# Fitting a helical minibinder to a face of β-strands

A face built from β-strands sets a binder a mixed chemical problem. On this bacterial calcium-binding protein, greasy and aromatic side chains share the surface with threonines and charged groups, and a partner must cover the former without leaving the latter buried and unpaired.

The target sequence: MTEQRNVRLGFETLEDRGVPAGVVRTSFHLGLLTLTGDNLNNSVRLQFGSTGRTVSILGLDNTVIAGPNFANGVRDISINMQGGNDLVLIWGGTLAGSVSMNMGQGSDRVIIGYTTIGNKLTITDPLGPIEVAITVATIQNSTAILSSPNDDTVTLVQSNFRGPFLLNTGNGADDVTLTGSNFNSSFLGLLGDGNDIIRLTNCFFGQPGVLDGGNGTDTLTQVGVIGTPVTISIP

The starting design, a helical minibinder of 76 residues: MIEEKLKEAKEKGYSEKILKKIKDFVKENPKFAEYMLEMMLSIGSGKVNKKIYEKMFEVLSPDEQFKLLRAFRKIL

The predicted pose of the binder on its target:
Amino acid sequence: MTEQRNVRLGFETLEDRGVPAGVVRTSFHLGLLTLTGDNLNNSVRLQFGSTGRTVSILGLDNTVIAGPNFANGVRDISINMQGGNDLVLIWGGTLAGSVSMNMGQGSDRVIIGYTTIGNKLTITDPLGPIEVAITVATIQNSTAILSSPNDDTVTLVQSNFRGPFLLNTGNGADDVTLTGSNFNSSFLGLLGDGNDIIRLTNCFFGQPGVLDGGNGTDTLTQVGVIGTPVTISIP
Amino acid sequence: MIEEKLKEAKEKGYSEKILKKIKDFVKENPKFAEYMLEMMLSIGSGKVNKKIYEKMFEVLSPDEQFKLLRAFRKIL
């Protein structure tokens, strides 16, 4: 197998076999689109169509997609990136159903932008730090962002969260910035132990909510906020 | 016209401290200047500028998008 690759390049030592980029296995069955990464760095882009039921998948940075790279009739998406420093990028269109992600181990990143998710969004990062950015998105039902005891970053910009919103950043020095965003149902923010930074700018909270800073020295900055959550353990 | 956009941002209620941070950032980072200015104006007005986000996605890599967002957080 290595012979054809080496011949095209002239030669290649073991140390020079290129930057490792993993494989994301995809499958589609009974409305469920599943993406499963390996333990190398995996980078993928998902793009939704206009019907709410189509998804295209593109490997980024030499990540190989093993399986369908397009599905029609998608109800829900399940992503398990496993180990490695992974990226999931969701950009554009509408999905009628839910997206659930487990980013696994490593330093992971999630970008969700200019899109509508018609049901639930769940982002879980059980081991390792995560950076989450959600811009100009609408989540029609619940949202949960559940991270590990590491230093995490969450940035929400001009997005609408119509269902219950749960943010649990776990222990660690976390950085949370909520800007220009609407939380139309309940809001629960749990920041855990560690010195956390929370910035709220031009946000609307339509129902009662709680922001619990946990232990540690936490900083809350608020400008232009309507319906501010009740704060606990924030000085 | 950066100065005109900064005057518009002041009218949207951004403090002088934040306006100075925006001004310094756009002068030091011309590639990101339009994105930062239009994002701040969009947030200040409460009206989403869909074209700037669409352009951001088409022109900036994911790493550059995170770089812009990290700078955005530091300005606030």

All structures here were computed rather than measured, and each effect on binding reflects how a structure prediction model rated the interface. Each variant was made from, and compared with, the best design so far, called the reference.

## Helices 3 and 5 against the strands

The first variant, Ile43→Gln + Phe66→Tyr, sent computed binding sharply down. In helix 3, Ile43 had rested on the target's Val157, Gln158 and Thr179, while Phe66 in helix 5 lay against target Arg109, Ile111 and Glu131. The variant could not be placed reliably. Adding polar groups at packing positions may have been costly, but neither mutation was isolated.

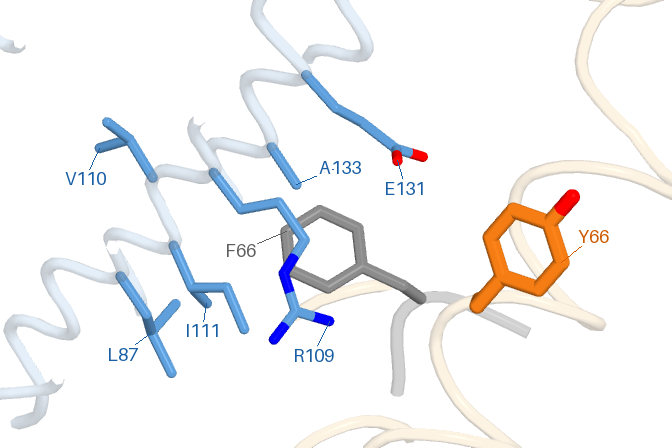
Phe66→Tyr overlaid on the earlier pose, with the old side chain gray, the new one orange, and target residues including Arg109, Ile111 and Glu131 blue. These views use one predicted model apiece and draw its polar contacts as dashes; only those that persist from model to model count as bonds in the text.

Met39→Thr was far inferior by the score. This helix 3 methionine had no stable target contact, yet replacing it left the binding mode uncertain. Contacts do not explain this, though a short, β-branched threonine might support the helix less well.

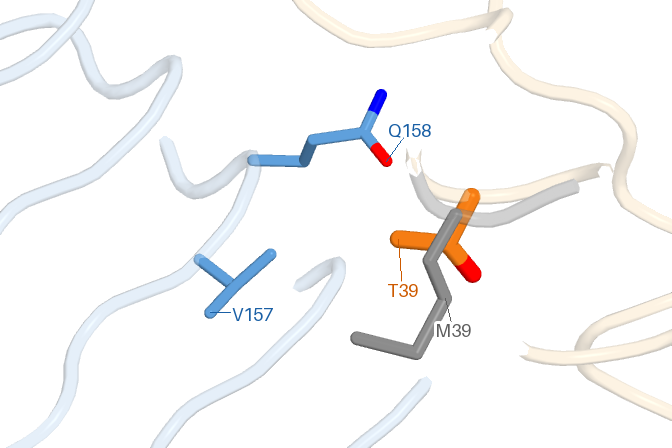
Met39→Thr with target Val157 and Gln158.

With Phe72→Ile, computed binding went up. The helix 5 phenylalanine had leaned on target Thr179, whereas isoleucine made no lasting contact. Elsewhere, binder Leu69 gained packing against target Thr135, and binder Ile43 lost its contact with target Thr179. Removing the ring perhaps let the helix settle differently. This variant became the reference.

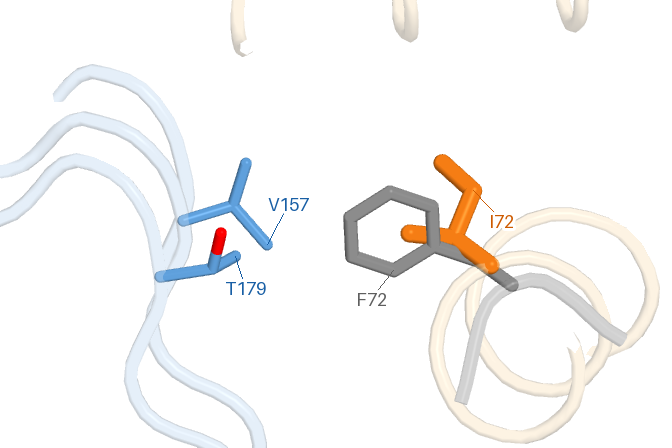
Phe72→Ile with target Val157 and Thr179.

## Helix 4 and the target's aromatic patch

Lys50→Tyr lowered computed binding. The helix 4 lysine had lain against target Tyr114, and tyrosine kept that contact while also reaching target Val136. The added packing leaves the decline unexplained.

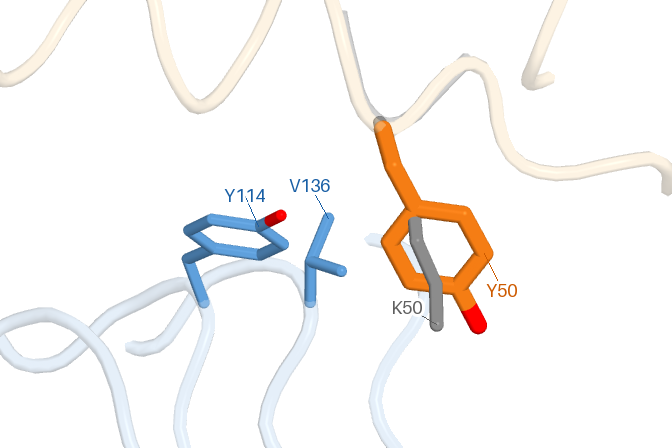
Lys50→Tyr with target Tyr114 and Val136.

The pair Lys50→Pro + Leu69→Phe was much inferior by the score. Proline still met target Tyr114, and phenylalanine touched target Ala133 as well as Thr135. Binder Glu54 gained a hydrogen bond to target Tyr114, but binder Glu58 came away from target Trp91. Either proline's rigid backbone or the larger ring could have shifted the helices.

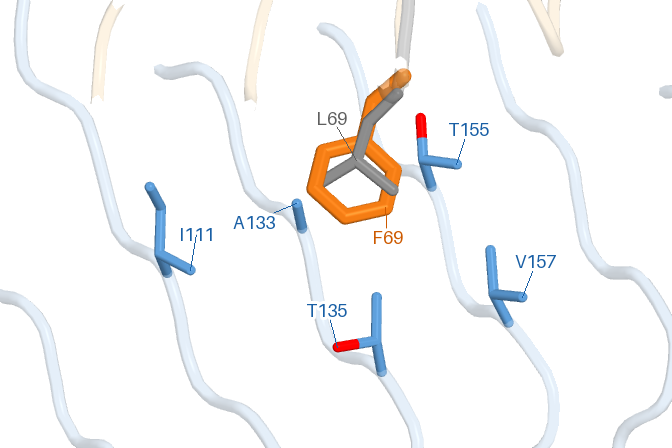
Leu69→Phe with target Ile111, Ala133 and Thr135.

Computed binding fell steeply with Glu54→Asp. Glutamate had reached from helix 4 to target Tyr114, whereas aspartate only grazed that ring and target Trp91. Binder Glu58 again lost its hold on Trp91. Since the charge was unchanged, shorter reach or aspartate's weaker preference for helices was the likelier cause.

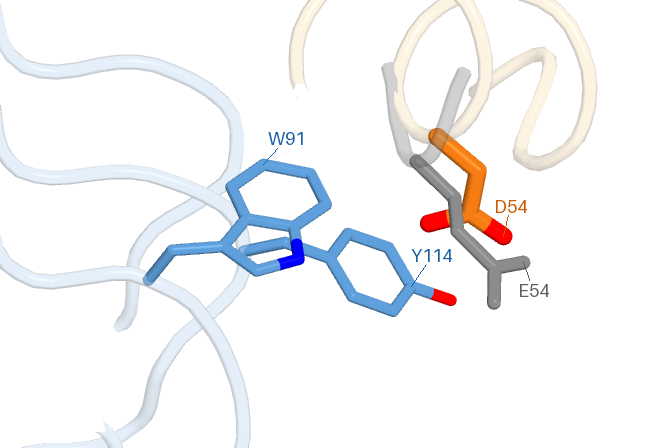
Glu54→Asp with target Trp91 and Tyr114.

For Gly46→Lys + Lys50→Tyr, the result was a large drop in computed binding. Gly46, in the loop before helix 4, had brushed target Gln158, and Lys50 had contacted target Tyr114. No dependable complex emerged. The tyrosine alone had cost less, suggesting that the loop needed glycine's flexibility or small size.

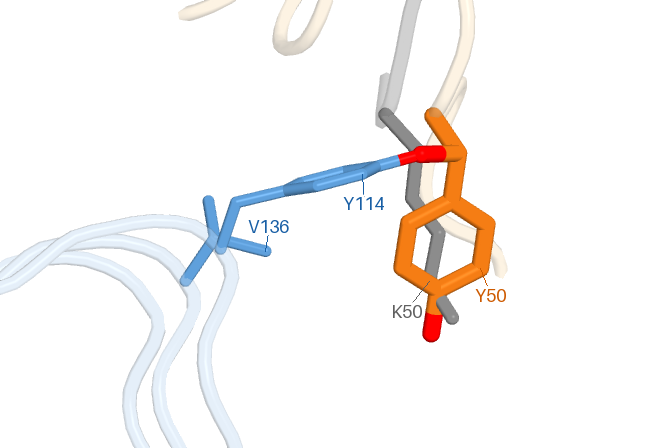
Lys50→Tyr beside target Tyr114 and Val136.

## Around target Gln158 and Ile111

Ser42→Ala + Phe66→Arg scored far below the reference. Ser42 in helix 3 had hydrogen-bonded to target Gln158 through both backbone and side chain, and Phe66 had covered target Ile111. The variant's placement was too uncertain to assign contacts. Alanine removed a hydroxyl, while arginine may have put an unwelcome positive charge near target Ile111 and Arg109.

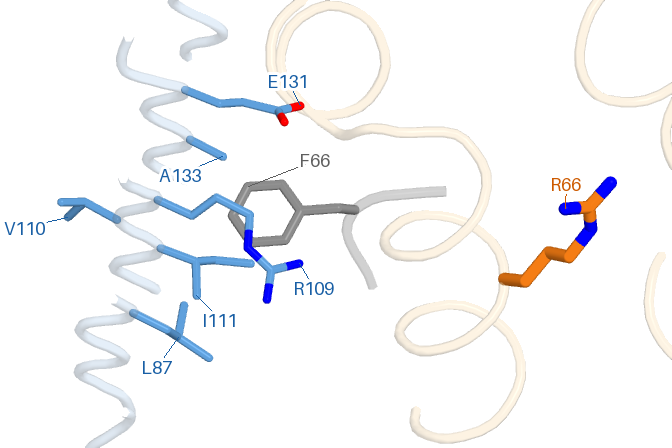
Phe66→Arg overlaid on the earlier pose, with target Arg109, Ile111 and Glu131.

At the same positions, Ser42→Gly + Phe66→Leu raised computed binding. Glycine kept the backbone hydrogen bond to target Gln158, so the serine hydroxyl appeared dispensable here. Leucine preserved the packing against target Arg109, Ile111 and Glu131, and binder Arg70 no longer sat close to the like-charged Arg109. A fully nonpolar residue at binder position 66 may suit this patch better than tyrosine or arginine, although none was tested alone. Both mutations were carried forward.

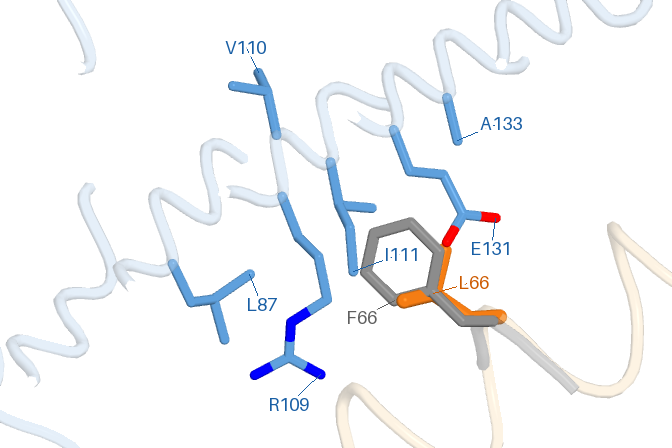
Phe66→Leu with target Arg109, Ile111 and Glu131.

Ile43→Val + Leu69→Arg proved greatly inferior by the score. Ile43 had covered target Val157 and Gln158, with its backbone bonded to target Asn202, and Leu69 had rested on target Thr135. The prediction gave no trustworthy arrangement for the variant. Shortening one hydrophobic side chain or putting a charge in place of the other could each have spoiled the fit.

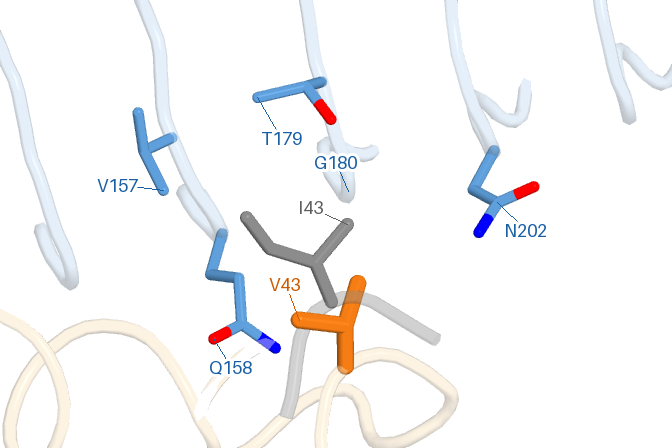
Ile43→Val overlaid on the earlier pose, with target Val157, Gln158 and Asn202.

## Target Tyr114 and the binder beyond the interface

Computed binding rose with Lys50→Tyr + Glu54→Lys. Tyr50 again added target Val136 to its Tyr114 contact, and Lys54 lay against Tyr114 as glutamate had. Lysine offers the reach that aspartate lacked, and its positive charge can interact favorably with an aromatic ring. Lys54 was never tested alone, however, and the reference had changed at positions 42 and 66 since tyrosine by itself scored lower. The tyrosine's value may therefore have depended on context. Both mutations entered the reference.

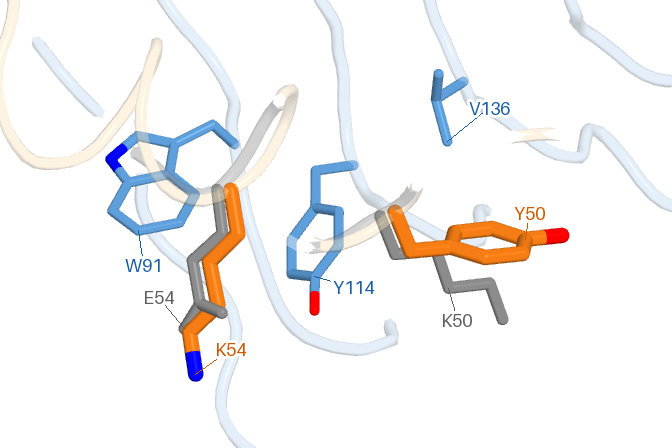
Lys50→Tyr + Glu54→Lys with target Trp91, Tyr114 and Val136.

Asp24→Lys left computed binding essentially unchanged. Neither side chain at this helix 2 position engaged the target steadily, which probably explains the tolerance for a reversed charge. The reference kept aspartate.

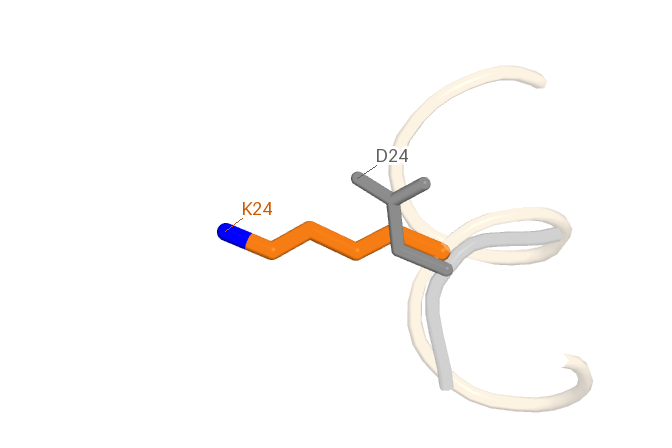
Asp24→Lys, with no target residue near enough to draw.

## The threonine-rich strands and the helix 4 contacts

Arg73→Lys brought computed binding far down. From helix 5, arginine had stretched across target Thr153, Asp175 and Thr177, forming a salt bridge with Asp175. Lysine kept the bridge and escaped the like charge of target Arg199, but lost Thr153, while binder Ile43 regained target Thr179. Positive charge alone seemed insufficient, and arginine's longer side chain and flat tip may cover these strands better.

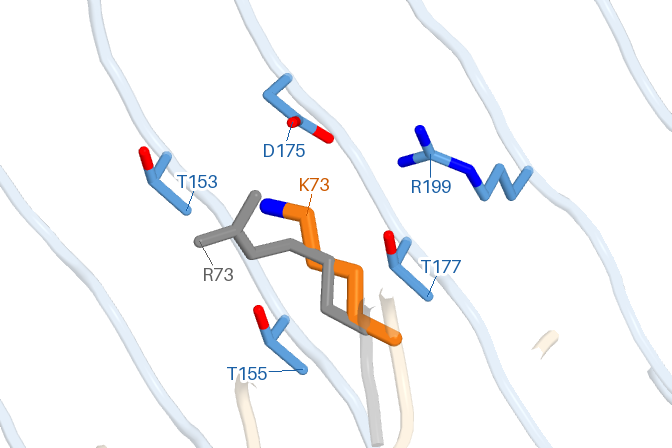
Arg73→Lys with target Thr153, Asp175, Thr177 and Arg199.

Lys54→Arg + Gln65→His was about level with the reference by the score. Arginine contacted target Tyr114 as lysine had. In helix 5, histidine settled on target Ile111, where glutamine had only skimmed that residue and Leu89, and binder Phe57 gained target Ile112. The extra contacts brought no clear benefit, and neither mutation was kept.

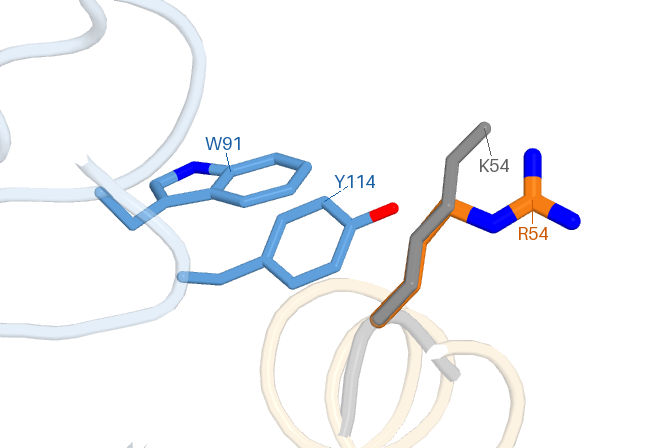
Lys54→Arg with target Trp91 and Tyr114.

With Lys20→Glu + Arg73→Lys, computed binding dropped heavily. Position 20 in helix 2 had no persistent target contact before or after. Lys73 kept the bridge to target Asp175, traded target Thr153 for Thr155, and remained near target Arg199, while binder Ile43 again reached target Thr179. Given its effect alone, the loss of arginine was probably enough to account for the result.

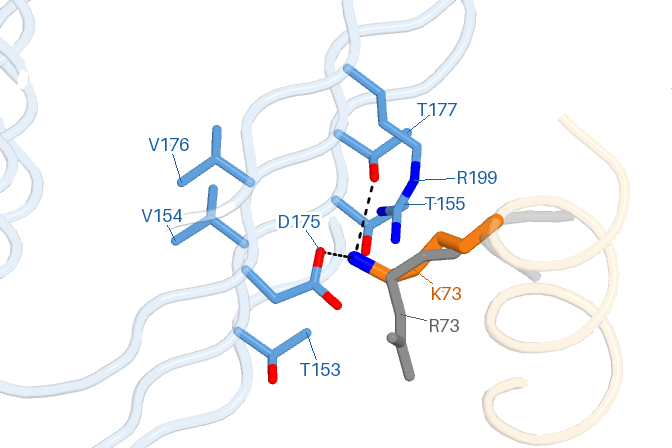
Arg73→Lys with target Thr153, Thr155, Asp175, Thr177 and Arg199.

Met39→Thr + Tyr53→Thr came out far inferior by the score. Met39 had lightly touched target Gln158, and threonine made only glancing contact there and at target Val157. In helix 4, Tyr53 had covered target Thr135 and Val136 and hydrogen-bonded to Gln158, but its replacement kept only Val136. Binder Phe57 lost target Ile111, while binder Ile43 gained target Thr179. Losing the tyrosine plausibly hurt, but Met39→Thr alone had been very damaging in the starting design, so the blame cannot be divided.

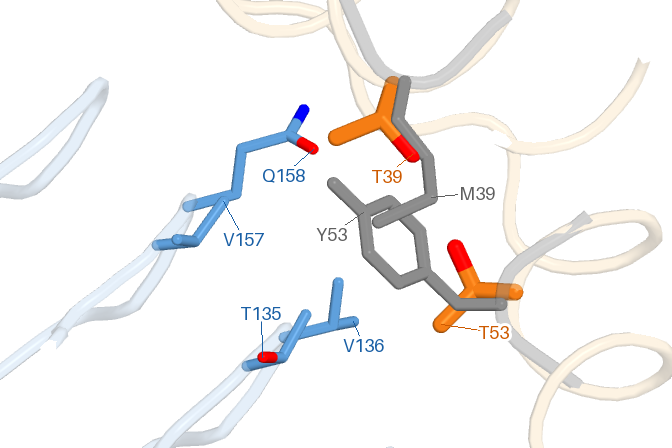
Met39→Thr + Tyr53→Thr with target Thr135, Val136, Val157 and Gln158.

## The whole interface

The best design combined Ser42→Gly + Lys50→Tyr + Glu54→Lys + Phe66→Leu + Phe72→Ile. It was far superior to the start by the score, and its interface was predicted with confidence.

Its sequence: MIEEKLKEAKEKGYSEKILKKIKDFVKENPKFAEYMLEMMLGIGSGKVNYKIYKKMFEVLSPDEQLKLLRAIRKIL

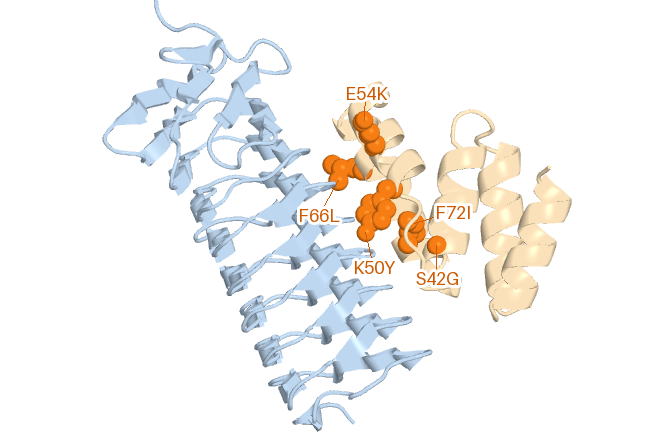
The final complex, with the target pale blue, the binder pale orange, and side chains that differ from the start as orange spheres.

The predictions favored a binder with nonpolar packing on the strands: Ile43 on target Val157 and Gln158, Leu66 on target Ile111, and Leu69 on target Thr135. In helix 4, Tyr53 covered target Thr135 and Val136, Phe57 lay over target Leu89 and Trp91, and Tyr50 was favored together with a long, positive side chain at position 54 beside target Tyr114.

The target's polar groups had partners too. Its Gln158 hydrogen-bonded to binder Tyr53 and the Gly42 backbone, and its Arg109, Glu131 and Asp175 formed salt bridges with binder Asp63, Arg70 and Arg73, respectively.

Where the binder made little direct contact, the predictions favored methionine at 39, isoleucine over phenylalanine at 72, and probably glycine at 46. They disfavored shortening to aspartate at 54 or lysine at 73, even with charge conserved. Less certainly, because those mutations came in pairs, they also argued against polar or charged replacements at 43, 66 and 69.